The target was a winged helix-turn-helix DNA-binding protein from Bradyrhizobium, or possibly one domain of it: MAKKPYPKGLGYKENDTSKDAAEEFESRAVVLRARAYSYISRNPGRTADQIAEALGETIVSMRPRVSELRKEGLIVNDGRGVNASGMSAHRWRVATEAERAMRGAA

The starting binder was a nanobody: QVQLVESGGGLVRTGGSLRLSCAASGSISRDYIAKWYRQAPGLQREWIATILGGRYAQYASSVEGRFTGSRENEETVYLYLNNLEPEDTAVYYCEVYDFGAERSYWGQGTQVTVSS

In silico complex, binder last:
Amino acid sequence: MAKKPYPKGLGYKENDTSKDAAEEFESRAVVLRARAYSYISRNPGRTADQIAEALGETIVSMRPRVSELRKEGLIVNDGRGVNASGMSAHRWRVATEAERAMRGAA
Amino acid sequence: QVQLVESGGGLVRTGGSLRLSCAASGSISRDYIAKWYRQAPGLQREWIATILGGRYAQYASSVEGRFTGSRENEETVYLYLNNLEPEDTAVYYCEVYDFGAERSYWGQGTQVTVSS
Repeated sequence: MAKKPYPKGLGYKENDTSKDAAEEFESRAVVLRARAYSYISRNPGRTADQIAEALGETIVSMRPRVSELRKEGLIVNDGRGVNASGMSAHRWRVATEAERAMRGAA
Repeated sequence: QVQLVESGGGLVRTGGSLRLSCAASGSISRDYIAKWYRQAPGLQREWIATILGGRYAQYASSVEGRFTGSRENEETVYLYLNNLEPEDTAVYYCEVYDFGAERSYWGQGTQVTVSS
């Protein structure tokens, strides 16, 4: 079972605090959700299965992470796409600042 | 049961820096997302940052490049405020959504005051 040392994302803001210390204690779900978010930020309009493929993850591990990001208002529907199976699925993009502000008021 | 406590606020001059902390009073799972908000006098509460984990975070345009959030251990989230301006004067709040418990926790806030 191979593990990457830690994620190196492009396209979203990254803080300057020690990355190694933060990642040492974090659960696999936290790390995968963050990687998915970073990928979606750089590559809007992908389905959860396409995101899984791009990150080298299973759809079983990725679909819950995408659902969690949507539940927390971090990503929103960006229309529909087609998976490799030919089945229709939601496409995802990161939420705009305004969209996040509306959720924070709840 | 779980309560969040913000700290680290205070009075600082324009251009100064502060570090805010948000710590849980009890056990929370390692599987959470943290968010920071602020509320200036007479204004609505404003989302300013989401800390997803690792080095990944998201910021409102008003603070991008000046504020940095991080998770530095399982129970504490930080917000580093740099190049502060009087417009940053507000009460700052943290929220944690704990995916393990499936619930949110909120702090009571910490005051930041930036003088000219």

The site was mostly helical. The binder's CDR1 met target Phe25, Val30, Arg33 and Glu72, while CDR2 reached target Glu26 and covered a hydrophobic patch of Ala34, Tyr37 and Leu74. CDR3 lay against target Arg33, Glu68 and Glu72, and the framework touched target Glu97, Arg100 and Gly104. Numbering runs sequentially along each chain, without an antibody scheme.

All structures and binding outcomes here came from computation, not from experiment. Each candidate carried one change to the current lead, initially the starting nanobody.

Asp31→Ile in CDR1 greatly reduced predicted binding. The aspartate had rested against target Val30 and formed a salt bridge with target Arg33. Isoleucine cannot pair with that charge, a plausible cause of the drop, although the candidate could not be placed reliably on the target.

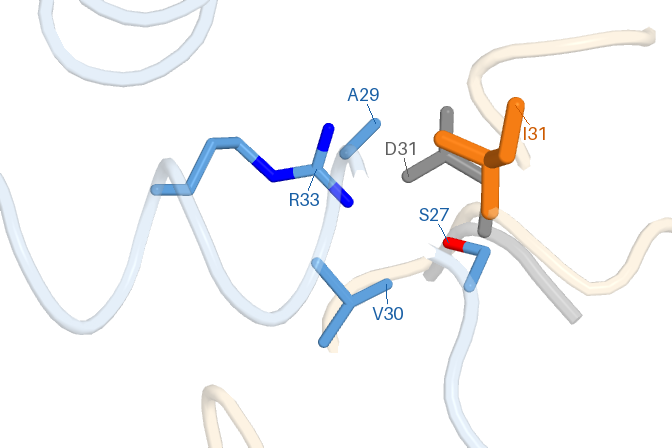
Asp31→Ile, with the old side chain in gray, the new one in orange, and target Ser27, Ala29, Val30 and Arg33 in blue. Throughout, dashed lines are the polar contacts of just the one model drawn; a bond that most other predictions lack is treated as absent in the text.

Asp31→Glu was also computed to be strongly unfavorable, again with no trustworthy binding geometry. Glutamate kept the charge but added a methylene, suggesting that the pairing with target Arg33 depended on side-chain length too.

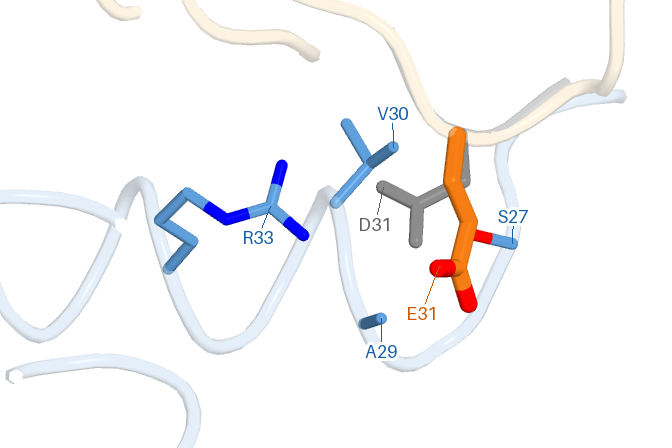
Asp31→Glu laid onto the earlier design's pose, beside target Val30 and Arg33.

With Arg30→Ser in CDR1, predicted binding was essentially unchanged. Arginine had hydrogen-bonded to the backbone of target Phe25. The candidate docked differently, with serine touching and hydrogen-bonding to target Arg42, so the comparison involved more than one swapped contact. The change was not kept.

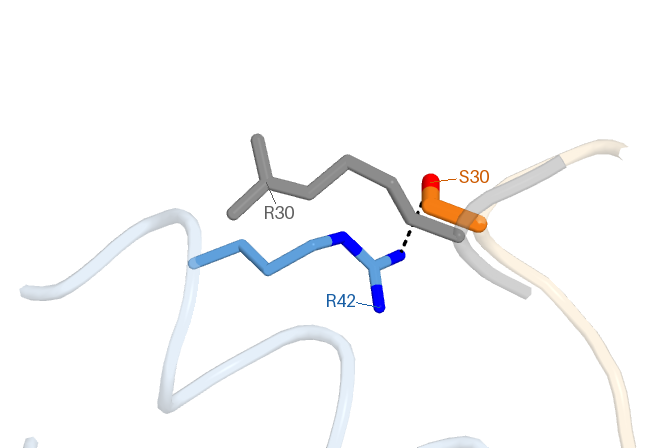
Arg30→Ser near target Arg42, with the old binder laid onto the new pose.

Arg55→Lys in CDR2 left predicted binding about the same and was set aside. Arginine had only grazed target Asn15 and Lys19. Lysine, with the same charge, settled against the latter, while a shift in pose separated binder Trp47 from target Glu97.

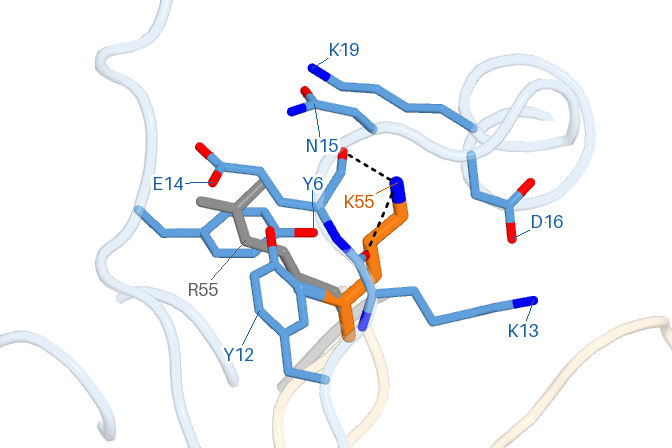
Arg55→Lys among target residues including Asn15, Asp16 and Lys19.

Gly54→Arg in CDR2 improved predicted binding, and this candidate became the current lead. The backbone hydrogen bond to target Glu26 survived, and the new side chain lay against that residue, offering surface that glycine lacked. The pose also moved, bringing binder Ile33 onto target Arg33 and taking binder Glu74 off target Phe25, so the benefit may not have been purely local.

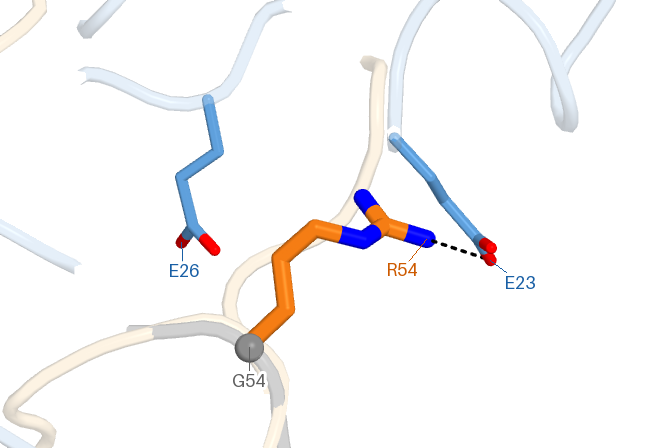
Gly54→Arg near target Glu23 and Glu26, with the old binder laid onto the new pose.

Ile33→Gln in CDR1 was computed to be unfavorable. It traded packing against target Arg33 for a hydrogen bond to target Glu72. As the binder shifted, its Asp31, Trp47 and Gln58 lost contacts with target Val30, Glu97 and Arg100, respectively. The new polar interaction apparently did not repay those losses.

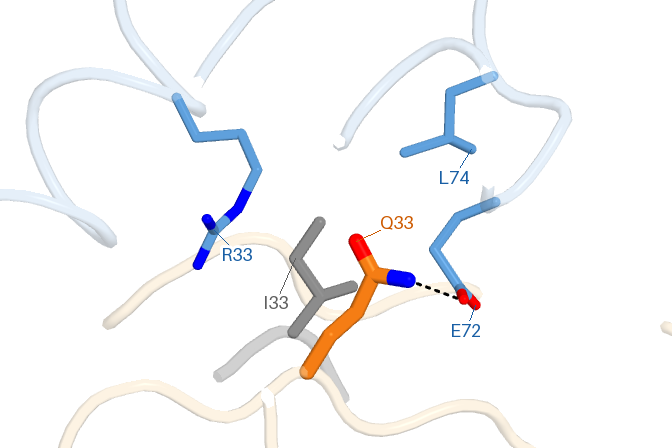
Ile33→Gln with target Arg33, Glu72 and Leu74.

Ile33→Trp sharply reduced predicted binding. The indole retained the contact with target Arg33 and also reached Leu69, Glu72 and Leu74, while binder Arg30 gained a hydrogen bond to the backbone of target Glu24. However, the pose moved and binder Phe99 left target Glu72. The bulky ring may have disturbed its neighbors, but the contacts alone did not explain so large a drop.

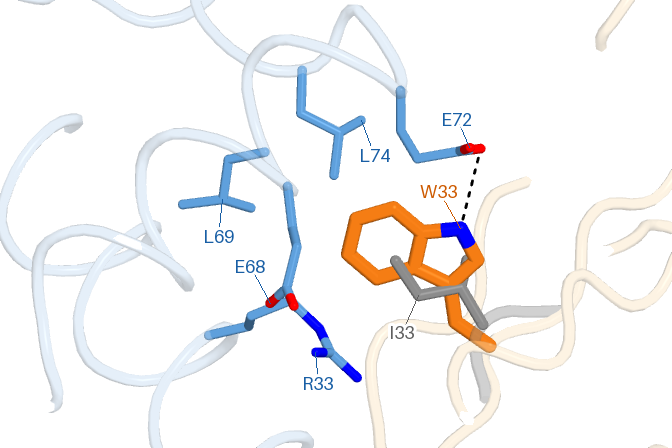
Ile33→Trp among target Arg33, Leu69, Glu72 and Leu74, with the old binder laid onto the new pose.

In CDR3, Phe99→Tyr reduced predicted binding. Phenylalanine had spanned target Arg33, Glu68 and Glu72. Tyrosine kept the first two and hydrogen-bonded to the Glu68 backbone, but lost Glu72. Accommodating the hydroxyl perhaps drew the ring away from its better packing position.

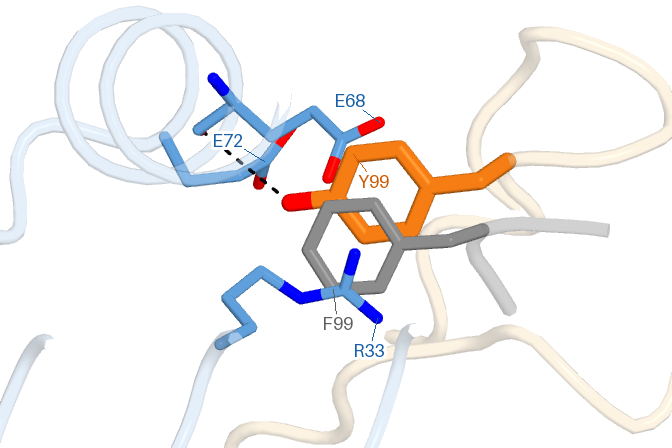
Phe99→Tyr with target Arg33, Glu68 and Glu72.

Phe99→Arg was likewise computed to be unfavorable. Arginine formed a salt bridge with target Glu68 but brought positive charge close to target Arg33. Although binder Ile33 picked up target Glu72 in the shifted pose, repulsion and the loss of ring packing probably outweighed the gains.

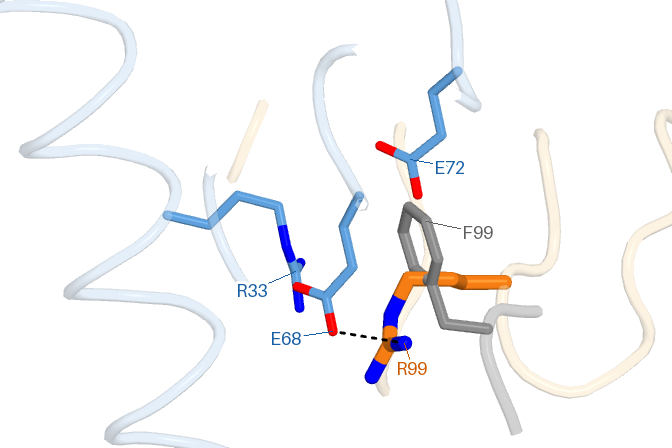
Phe99→Arg beside target Arg33, Glu68 and Glu72.

After Gly26→Glu in CDR1, predicted binding was effectively unchanged, and the current lead stayed. The pose shifted, but neither residue made a consistent contact with the target, leaving the added charge without an evident partner.

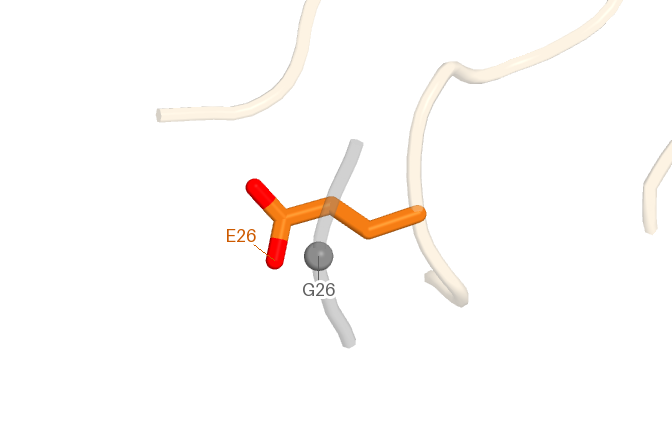
The binder's Gly26→Glu change, with no target residue near enough to draw.

Asp31→Thr reduced predicted binding. The salt bridge to target Arg33 and packing against target Val30 gave way to a hydrogen bond from the binder backbone to that arginine. The interface rearranged: among other differences, target Arg33 gained a bond to the backbone of binder Tyr32, but lost binder Phe99 and came near the like charge of binder Arg71. Aspartate seemed to help organize this region.

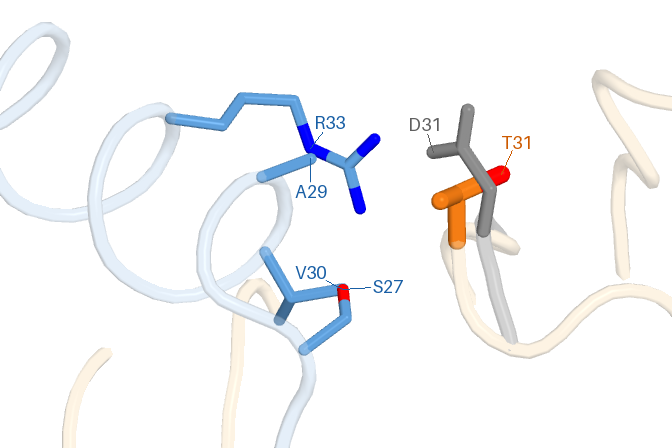
Asp31→Thr near target Val30 and Arg33, with the old binder laid onto the new pose.

Arg55→Lys, now made alongside Arg54, again left predicted binding about unchanged and was not retained. Neither side chain engaged the target steadily. Binder Gln58 lost its hydrogen bonds to target Tyr37 and Arg100, at no apparent cost.

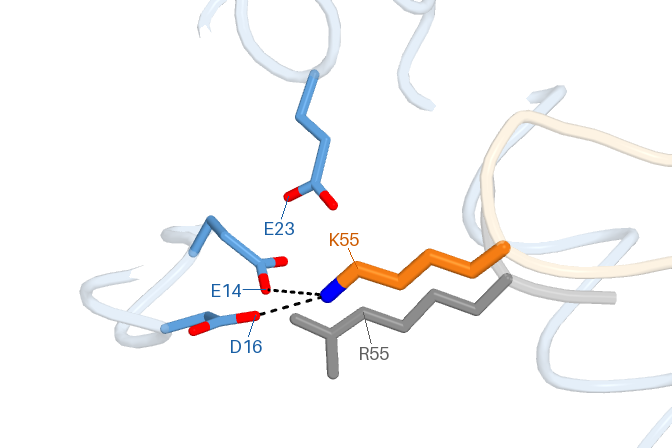
Arg55→Lys with target Glu14, Asp16 and Glu23.

The CDR3 change Tyr97→Leu was computed to be unfavorable. Both the aromatic ring and its smaller, branched replacement leaned on target Glu72, and the shifted pose even eased the close approach of binder Glu95 to that like charge. These contacts did not account for the result.

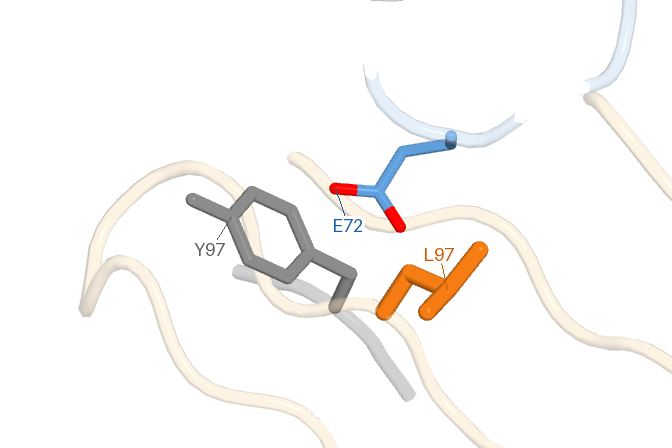
Tyr97→Leu beside target Glu72.

With Gln58→Asp in CDR2, predicted binding was improved. Glutamine had hydrogen-bonded to target Tyr37 and Arg100. In an adjusted pose, aspartate preserved the hydrogen bond and packing with the tyrosine and formed a salt bridge with the arginine, which probably favored a charged partner over a neutral amide. The current lead now carried Arg54 and Asp58.

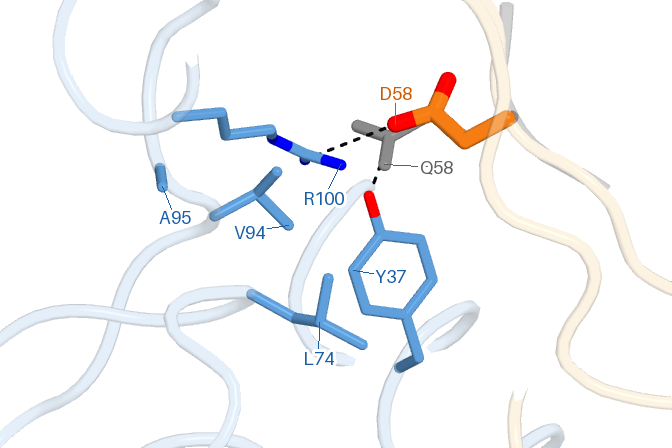
Gln58→Asp with target Tyr37, Leu74 and Arg100.

Thr50→Met, also in CDR2, reduced predicted binding. Threonine had touched target Leu74, and methionine reached target Tyr37 as well. The pose shifted, suggesting that the longer, more flexible side chain was awkward to accommodate despite its hydrophobic surroundings.

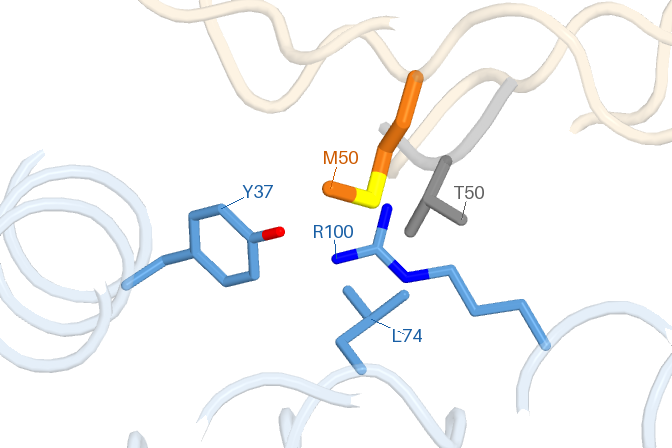
Thr50→Met near target Tyr37, Leu74 and Arg100.

Tyr56→Trp in the same loop was computed to be favorable. Tyrosine had rested on target Ser38, whereas tryptophan, with some movement of the binder, lay against target Leu10 and Ala34. The broader ring plausibly buried more nonpolar surface. Trp56 joined Arg54 and Asp58 in the current lead.

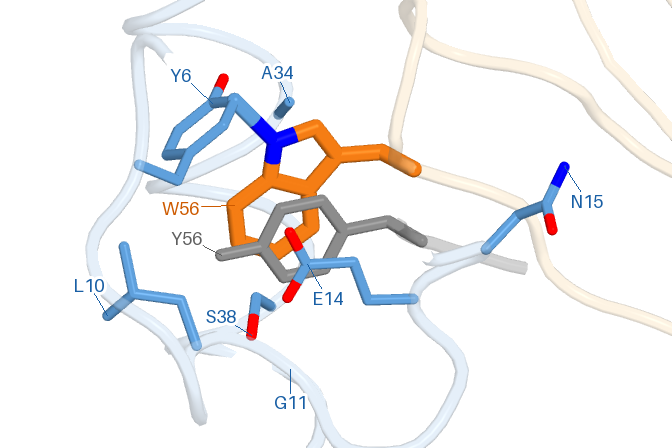
Tyr56→Trp among target residues including Leu10, Ala34 and Ser38.

Back in CDR1, Asp31→Trp greatly reduced predicted binding. The salt bridge to target Arg33 disappeared, and the binder adopted a different pose with the indole against target Glu26, Val30, Val31 and Ala34. Broader packing seemed a poor substitute for the short acidic side chain.

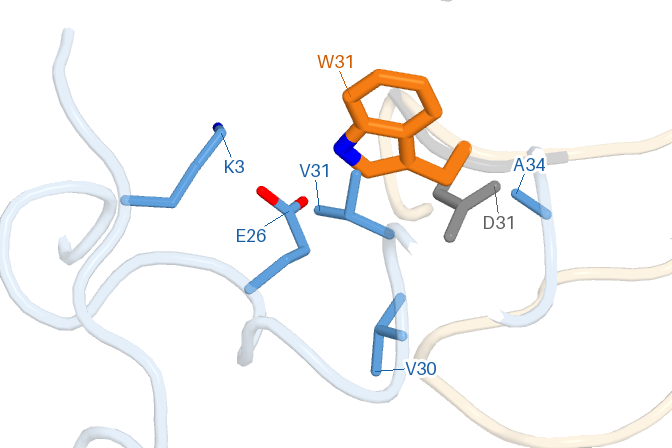
Asp31→Trp with target Glu26, Val30, Val31 and Ala34, the old binder laid onto the new pose.

Tyr97→Gln left predicted binding roughly unchanged and was not adopted. Glutamine maintained the packing against target Glu72, while binder Arg54 gained target Phe25 and binder Trp106 lost target Gly104. Set beside the leucine result in an earlier lead, this hinted that polarity or reach mattered more here than aromaticity.

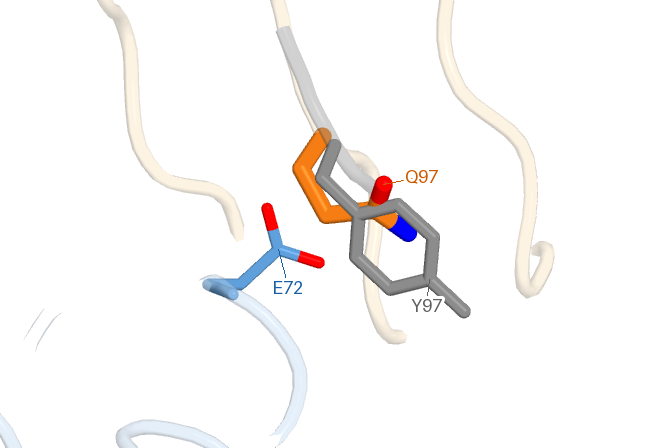
Tyr97→Gln beside target Glu72.

The best design overall combined Gly54→Arg, Tyr56→Trp and Gln58→Asp, all in CDR2: QVQLVESGGGLVRTGGSLRLSCAASGSISRDYIAKWYRQAPGLQREWIATILGRRWADYASSVEGRFTGSRENEETVYLYLNNLEPEDTAVYYCEVYDFGAERSYWGQGTQVTVSS

Its predicted binding was greatly improved over the start, and its modelled interface was moderately confident.

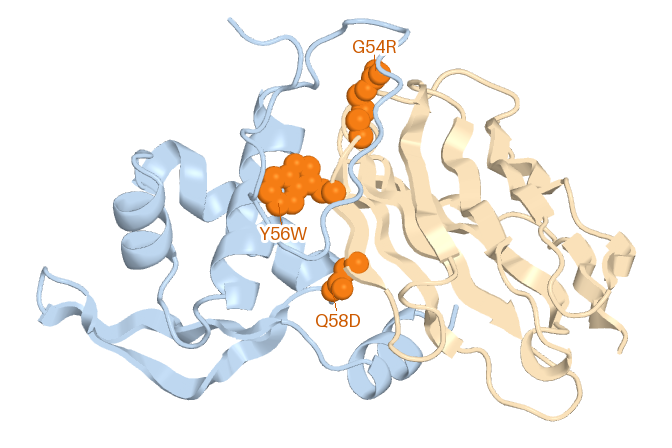
The final complex, with the target in pale blue, the binder in pale orange, and side chains differing from the start as orange spheres.

Against this target, the predictions favored short acidic side chains at binder positions 31 and 58, paired with target Arg33 and Arg100. They also favored arginine at 54 against target Glu26 and tryptophan at 56 over target Leu10 and Ala34. Among the residues tried, binder Ile33, Thr50 and Phe99 best suited the surface formed by target Arg33, Glu68, Glu72 and Leu74, while position 97 accepted tyrosine or glutamine. Binder Lys35, Trp47, Leu52 and Ser61 also supported the modelled interface but were never varied. Binder positions 26, 30 and 55 tolerated their changes in earlier leads, although Arg55 formed a salt bridge with target Asp20 in the final model.

The predictions argued against replacing binder Asp31, even with glutamate, against enlarging positions 33 or 50, against leucine at 97, and against trading packing for polar contacts at 33 or 99. Extra contacts alone were a poor guide, and the favored changes tended to build on a position's existing interactions or give a ring more nonpolar partners.